The starting design is an 87-residue helical minibinder that lays its first two helices against a class I SAM-dependent methyltransferase from Shewanella.

Target sequence: MRNYCLGTTIQRKFWRRSLGHWLNQQGWQRGVELGVKSGRSTAAMLSVNPGLQLTGIDLWQNQPGNSAYANNAENERKARRICRRYSGLTLVKGDALQLAGHFANASQDFVFYDLYDYRCSNTEFVTQILRLWYPKIAPGGAIVGRDFDNQDCLRAFADLGLPRPVACIIRGRAHPRLKAVFKPKR

Starting binder: MTKEEAFEEIEKLEKRTDKAETKFDKAIQKYPAGDPKAKKSDDLIFSIRNRFDDVDWDKDEEYFDKAVKKLDSNTKELEKMVKELES

Computed backbone of the complex, before any changes:
Amino acid sequence: MRNYCLGTTIQRKFWRRSLGHWLNQQGWQRGVELGVKSGRSTAAMLSVNPGLQLTGIDLWQNQPGNSAYANNAENERKARRICRRYSGLTLVKGDALQLAGHFANASQDFVFYDLYDYRCSNTEFVTQILRLWYPKIAPGGAIVGRDFDNQDCLRAFADLGLPRPVACIIRGRAHPRLKAVFKPKR
Amino acid sequence: MTKEEAFEEIEKLEKRTDKAETKFDKAIQKYPAGDPKAKKSDDLIFSIRNRFDDVDWDKDEEYFDKAVKKLDSNTKELEKMVKELES
């Protein structure tokens, strides 16, 4: 029992390079990360996929009273150090809601959704993001997230008539945290 | 060591690495871009982060002993290098 519980805990904690490996399994070359913060998942994706063309979008705006977002200048500096390591990384400071229009439909192999925060996200916000960014995904691509089993996310996918997120399969195992919605090839 | 012991040790090392990275970020603000000492520390942070994520949790106790020992050594080295940058 304890080893089973620990194994799930480990997989939920150490998901960043698993995301990188999942992307590698798909053979994808271009994507967008919504929500960067200090760039730990960004670096993990690129270290596994050094040829990946990745655009990271984050507001890097301080939110006093929420310690996770109190040090966004520091977070942005950390993320930009990652940018210097990888020529395929472009970091864009801005609102994902405003920036979606700068991307052509069907132009991205994947979108990694990392904007969910149980303290401030709701179904309406998730729906707005999905409505804008799902069309940016090419046929056969996917939107992937680490929080898609949350009710706000499940409701948003349902409200848009999109499929329910399915577990990312990595080395033959369903990942307990990483879930994706694939866009049909046709 | 057991998987449970390794997990506990690695969590402690992650917290120490997090603290060292924050100190590093503050300390390097006084250094010019491309400073060799700052770059060496930044490279070590990147390497340590990758090692944390690359731990193979299906391995045996001998593997965990070596993995934790390596991460501990890297973390101590990082802490020393950051302290020098702060001076």

The structures and outcomes described here are all predictions, with no laboratory measurements behind them.

At one end of the interface, binder F7 rests against target L6, T9, I10, K13 and F14, while W57, in a binder loop, also covers I10 and F14. Much of the remaining site is positively charged, and the binder meets it with acids. On helix 1, binder E14 pairs with target K13 and R40, E21 with R81, and D25 with R77 and R81. On helix 2, binder D42 and D43 pair with target R85, and D54 with R17. Each candidate is built on, and compared with, the best design so far, called the parent sequence.

The first candidate, F24H/R49T/D58I, comes out far behind in the prediction. In the parent sequence, binder F24 leans on target R81, R49 lies against target R40 despite their shared charge, and D58 grazes target R173. The candidate cannot be placed reliably on the target, so its contacts are unknown. Any relief from separating the two arginines is apparently outweighed.

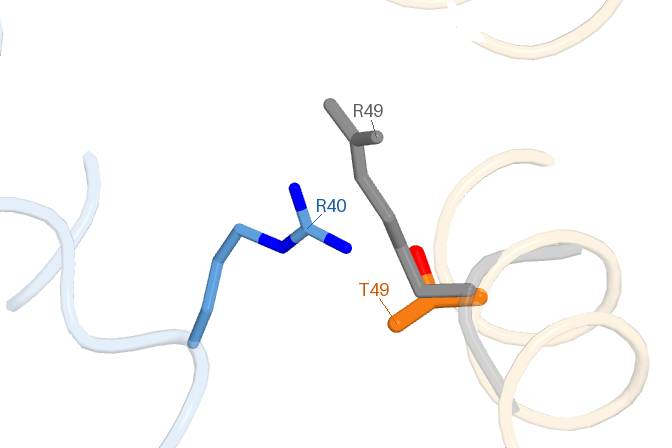
R49T beside target R40, overlaid on the parent's pose, with the old side chain in gray, the new one in orange and the target in blue. In every panel, a dashed line is a polar contact in that particular model; the text follows the consensus of the predictions, so the two can differ.

For Q29A, the predicted effect is negative. Binder Q29, on helix 1, only brushes target R77, and alanine makes no lasting contact. The glutamine may offer some polar support at the rim, though so faint a contact hardly explains the result.

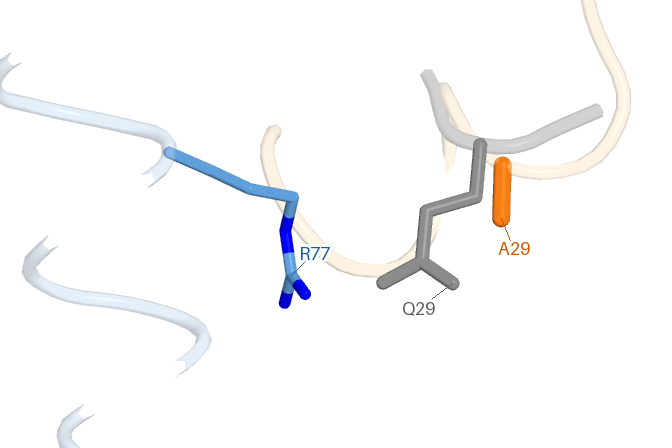
Q29A shown with target R77.

E4S/D25E/D53K falls far behind the parent sequence in the prediction, with no dependable binding pose. It shortens the binder side chain touching target L6, lengthens the acid between target R77 and R81, and replaces the acid beside target R17 with lysine. Repulsion between that lysine and the arginine is a plausible cause, but the three substitutions cannot be separated.

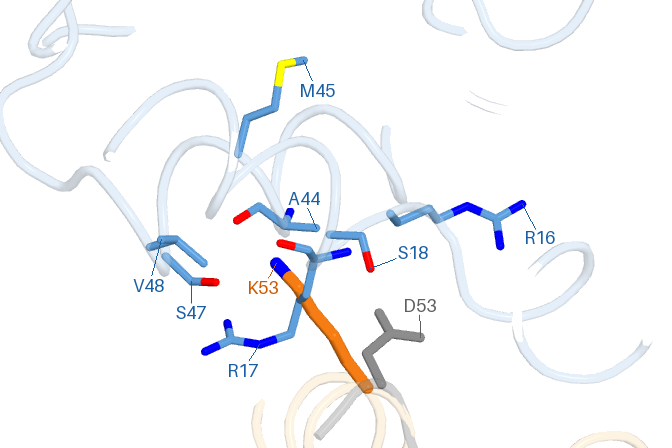
D53K overlaid on the parent's pose, among target residues including R16, R17 and S47.

With P32E/D43N/N50H, the predicted effect is negative and the binder's placement is uncertain. Binder P32 sits in a loop without steady target contact, and N50 only skims target R17 and S47. D43N removes the charge that pairs with target R85, the most obvious chemical loss, although it is not tested alone.

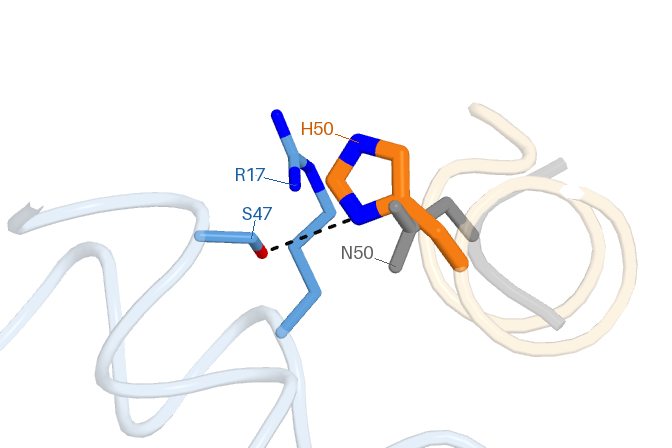
N50H with target R17 and S47.

Pairing R49F/W57K has a strongly negative predicted effect, and no trustworthy pose emerges. R49F removes a positive charge beside target R40, while W57K introduces one where the binder's tryptophan covered target I10 and F14. Lysine is a poor substitute for a broad ring on a hydrophobic patch, which may account for much of the loss.

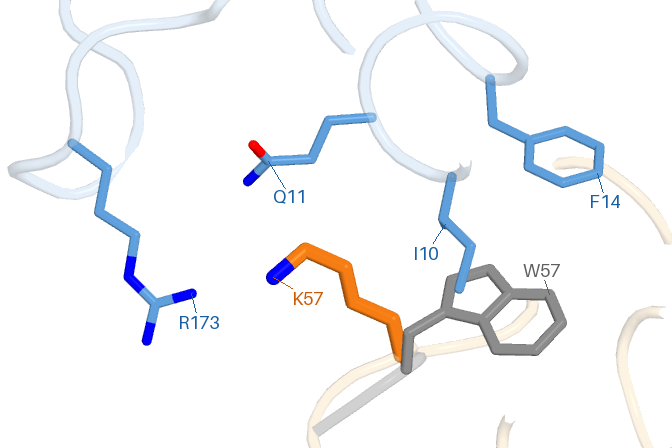
W57K superimposed on the parent's pose, with target I10, Q11, F14 and R173.

The candidate F46L/N50F comes out behind in the prediction. On helix 2, binder F46 lay against target R85 and Y86, whereas leucine contacts R81. The new F50 reaches target A43, I82 and R85. Binder E11 gains a salt bridge to target K13, but D42 and D43 both lose theirs to target R85. Moving the ring one turn along the helix may disturb the charge pairing around that arginine.

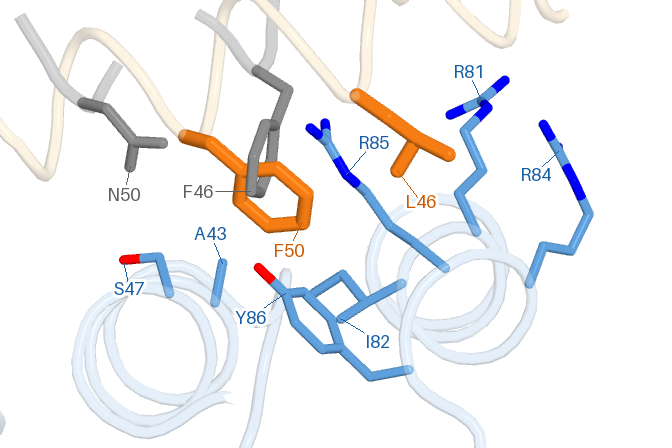
F46L and N50F among target residues including A43, R81, I82, R85 and Y86.

K3Y/D25Y/D53Y lands far behind in the prediction and has no reliable docked position. In the parent sequence, binder K3 touches target L6 and I10, D25 pairs with target R77 and R81, and D53 lies against target R17. The tyrosines add bulk at all three places and remove two acids facing arginines, either of which could hurt.

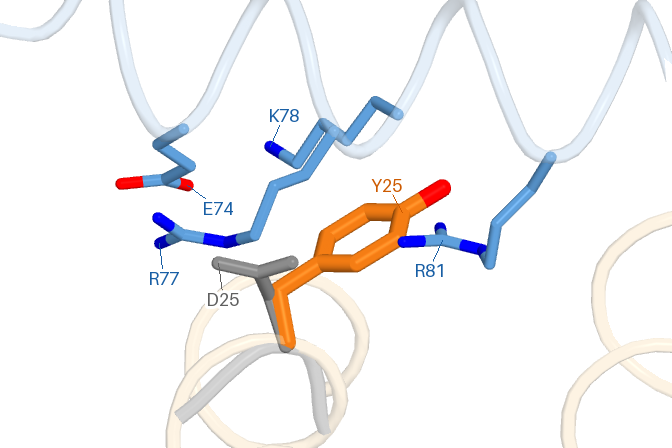
D25Y overlaid on the parent's pose, with target E74, R77, K78 and R81.

The predicted effect of E21V/F24L/D43S is strongly negative. Binder E21 and D43 give up the charges that paired with target R81 and R85, and position 24 loses the ring that lay on R81. There is no credible pose to inspect, but weakening several contacts along one target helix is a reasonable explanation.

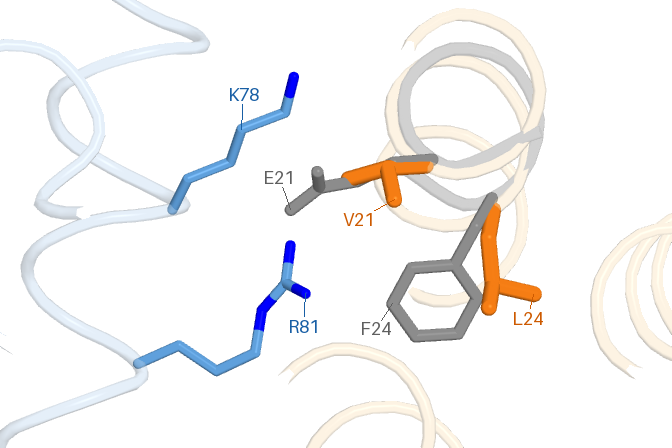
E21V and F24L with target K78 and R81.

On its own, F7W comes out behind in the prediction. The tryptophan touches the same target residues as the phenylalanine, but binder E14 and W57 both lose contact with target F14. Binder D18 gains a salt bridge to target R40, and F46 reaches target S47, without making up the difference. The larger ring may unsettle its neighbors on the hydrophobic patch.

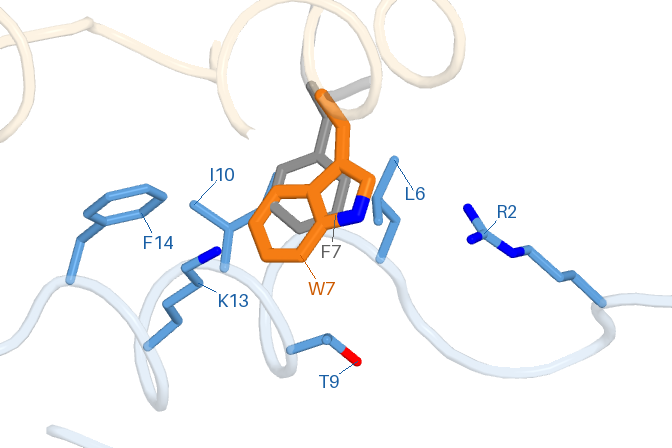
F7W among target residues including L6, T9, I10, K13 and F14.

Taken alone, N50F has a negative predicted effect. The ring settles against target S47, which the asparagine hardly reached, and binder E11 gains a salt bridge to target K13. However, binder E14 loses contact with target F14, and D42 loses its bridge to target R85. That bridge also broke in F46L/N50F, suggesting that bulk at position 50 interferes with it.

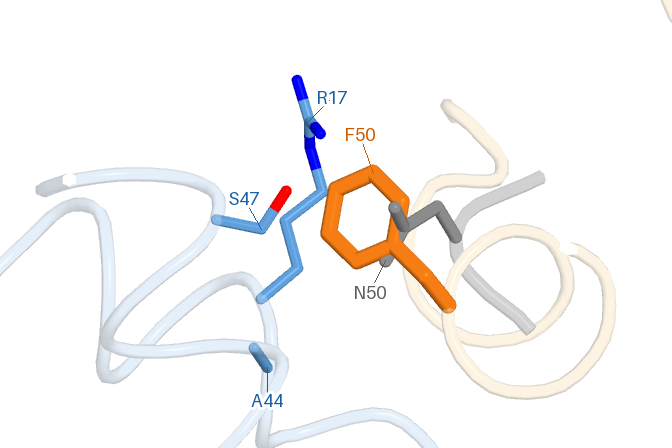
N50F with target R17, A44 and S47.

The prediction puts F7A/T22F/F24I far behind, with no clear placement on the target. All three substitutions lie on binder helix 1. They remove the ring from the patch around target I10, the hydroxyl that hydrogen-bonds to target E74, and the ring against target R81. Any of these losses could contribute.

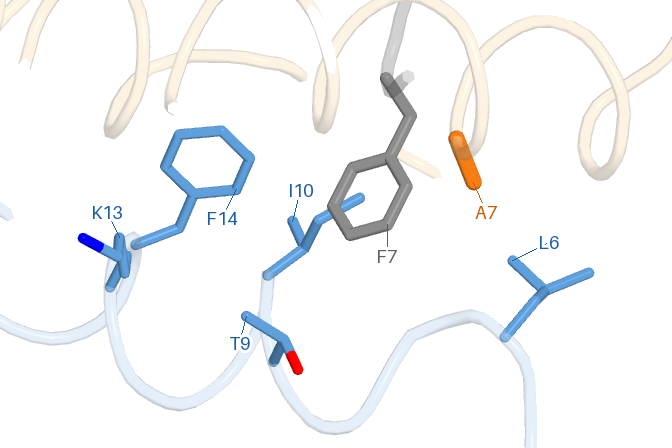
F7A facing target L6, T9, I10, K13 and F14.

For T22H/D25Q/D54Q, the predicted effect is large and negative, and the pose is unresolved. Histidine replaces the binder threonine bonded to target E74, while glutamines replace the acids paired with target R77, R81 and R17. An amide can hydrogen-bond but cannot form a salt bridge, which probably matters on so basic a surface.

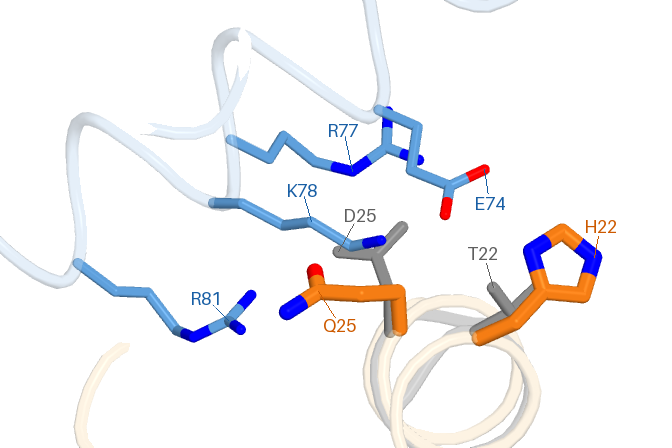
D25Q and T22H laid onto the parent's pose, with target E74, R77, K78 and R81.

E21D comes out ahead in the prediction and becomes the parent sequence. One methylene shorter, the aspartate still touches target K78 and pairs with R81. Nearby, binder D18 gains a salt bridge to target R40 and T22 a hydrogen bond to target K78, although D25 loses its bridge to R81. The shorter acid may let helix 1 sit more comfortably while preserving its charge.

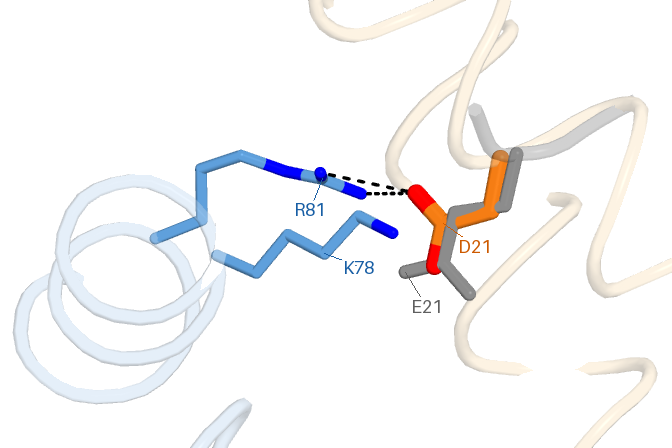
E21D with target K78 and R81.

Adding I45Y/D53Q has a positive predicted effect, and both substitutions carry forward. Binder position 45 only grazes target R81 with either side chain. Where D53 simply lay against target R17, Q53 also contacts target F14 and hydrogen-bonds to the backbone of R16 and R17. Elsewhere, binder D21 gains a bridge to target K78 and F46 reaches target A43 and I82, while E14 loses its bridge to target R40. Glutamine's longer reach and its ability to donate hydrogen bonds offer a likely explanation, though D53Q is not tested alone.

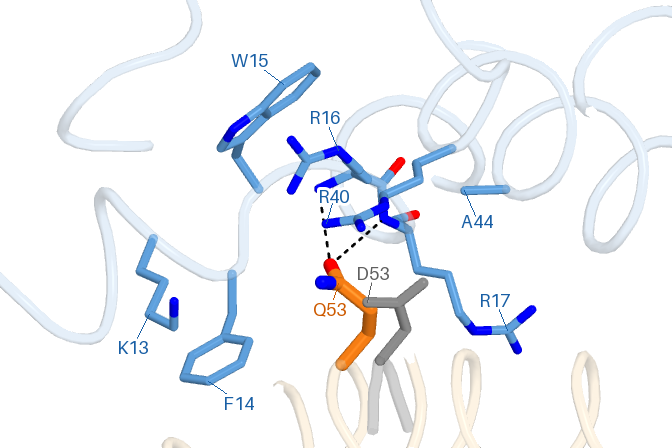
D53Q among target residues including F14, R16 and R17.

E4K/F7Y/F24W finishes behind this new parent sequence in the prediction. Binder Y7 and W24 keep the partners of the phenylalanines they replace, but K4 now only brushes target L6. Binder T22 loses its hydrogen bond to target K78, while E11 gains a bridge to target K13. Larger rings or added positive charge could be responsible, and these modest changes do not say which.

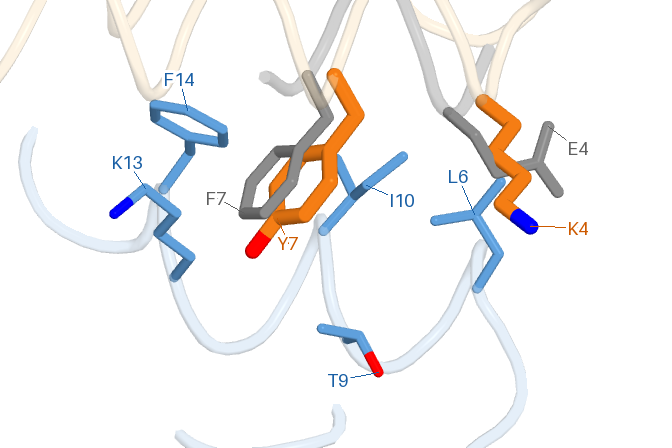
F7Y and E4K with target L6, T9, I10, K13 and F14.

With Y45I/F52I/N74D, the predicted effect is positive, making this the parent sequence. Binder position 45 returns to isoleucine, still at the fringe of target R81, and binder D74, on helix 3, has no steady target contact. I52 rests against target F14, which the phenylalanine scarcely reached. Binder E11 and E14 gain bridges to target K13 and R40, respectively, while F46 leaves target I82. The branched side chain at 52 may fit better, but the gain belongs to the three substitutions together.

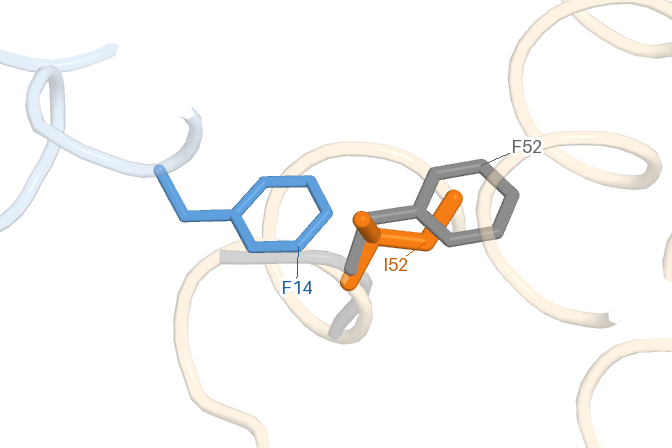
F52I beside target F14.

D21E/D58Y comes out far behind in the prediction. Binder E21 still touches target K78 but loses the bridges that aspartate made to K78 and R81, and T22 loses its hydrogen bond to K78. In the binder loop, Y58 exchanges a salt bridge to target R173 for packing against it and hydrogen bonds to target Q11 and R173. Binder D25 and I28 pick up contacts with target R81, evidently too little to compensate. The result agrees with the earlier preference for aspartate at 21, and losing the charge at 58 may add to the cost.

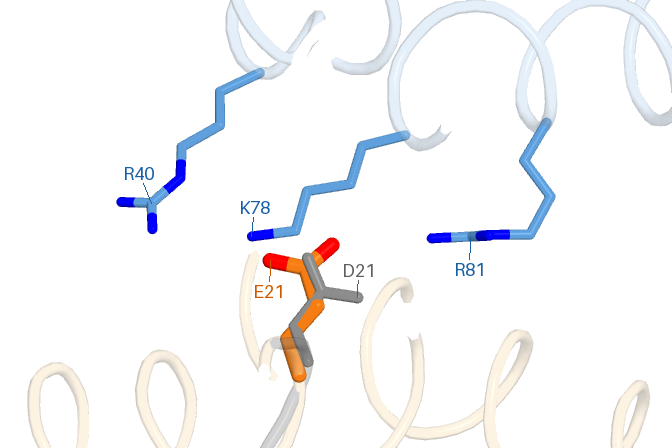
D21E with target R40, K78 and R81.

The best design overall is therefore the starting sequence with E21D/F52I/D53Q/N74D. It comes out far ahead of the start in the prediction, with a confidently modeled interface.

Final binder: MTKEEAFEEIEKLEKRTDKADTKFDKAIQKYPAGDPKAKKSDDLIFSIRNRIQDVDWDKDEEYFDKAVKKLDSDTKELEKMVKELES

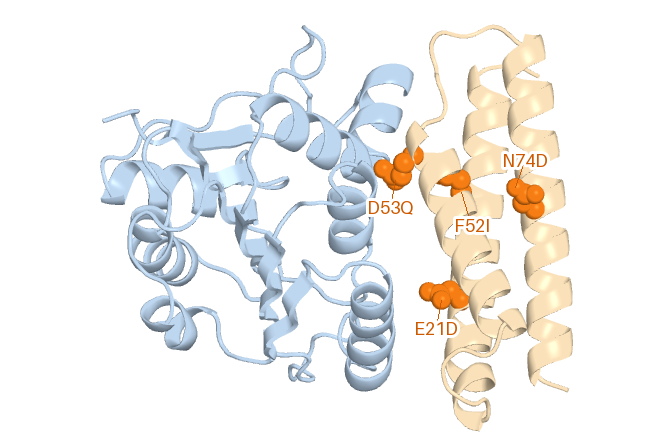
The final complex, with the target in pale blue, the binder in pale orange and the side chains of E21D/F52I/D53Q/N74D as orange spheres.

Against this target, the predictions favor an acidic binder face with well-sized hydrophobic anchors. On helix 1, binder E11, E14 and D18 serve target K13 and R40, while D21 and D25 serve target R77, K78 and R81, supported by hydrogen bonds from binder T22. Farther along, binder D42 and D43 meet target R85, D54 meets R17, and D58 meets R173. Length matters as well as charge: aspartate over glutamate at 21 is the one gain traced to a single substitution.

Around target I10 and F14, the favored binder carries F7, I52 and W57, with Q53 bonding to the neighboring target backbone. Binder F24 and F46 lie against target R81 and R85. Most of these preferences rest on combined substitutions, so they are less certain. Single substitutions argue directly against tryptophan at 7, alanine at 29 and phenylalanine at 50. More broadly, the predictions disfavor combinations that strip away salt-bridging acids, remove the aromatic anchors or bring new lysines to this already positive surface.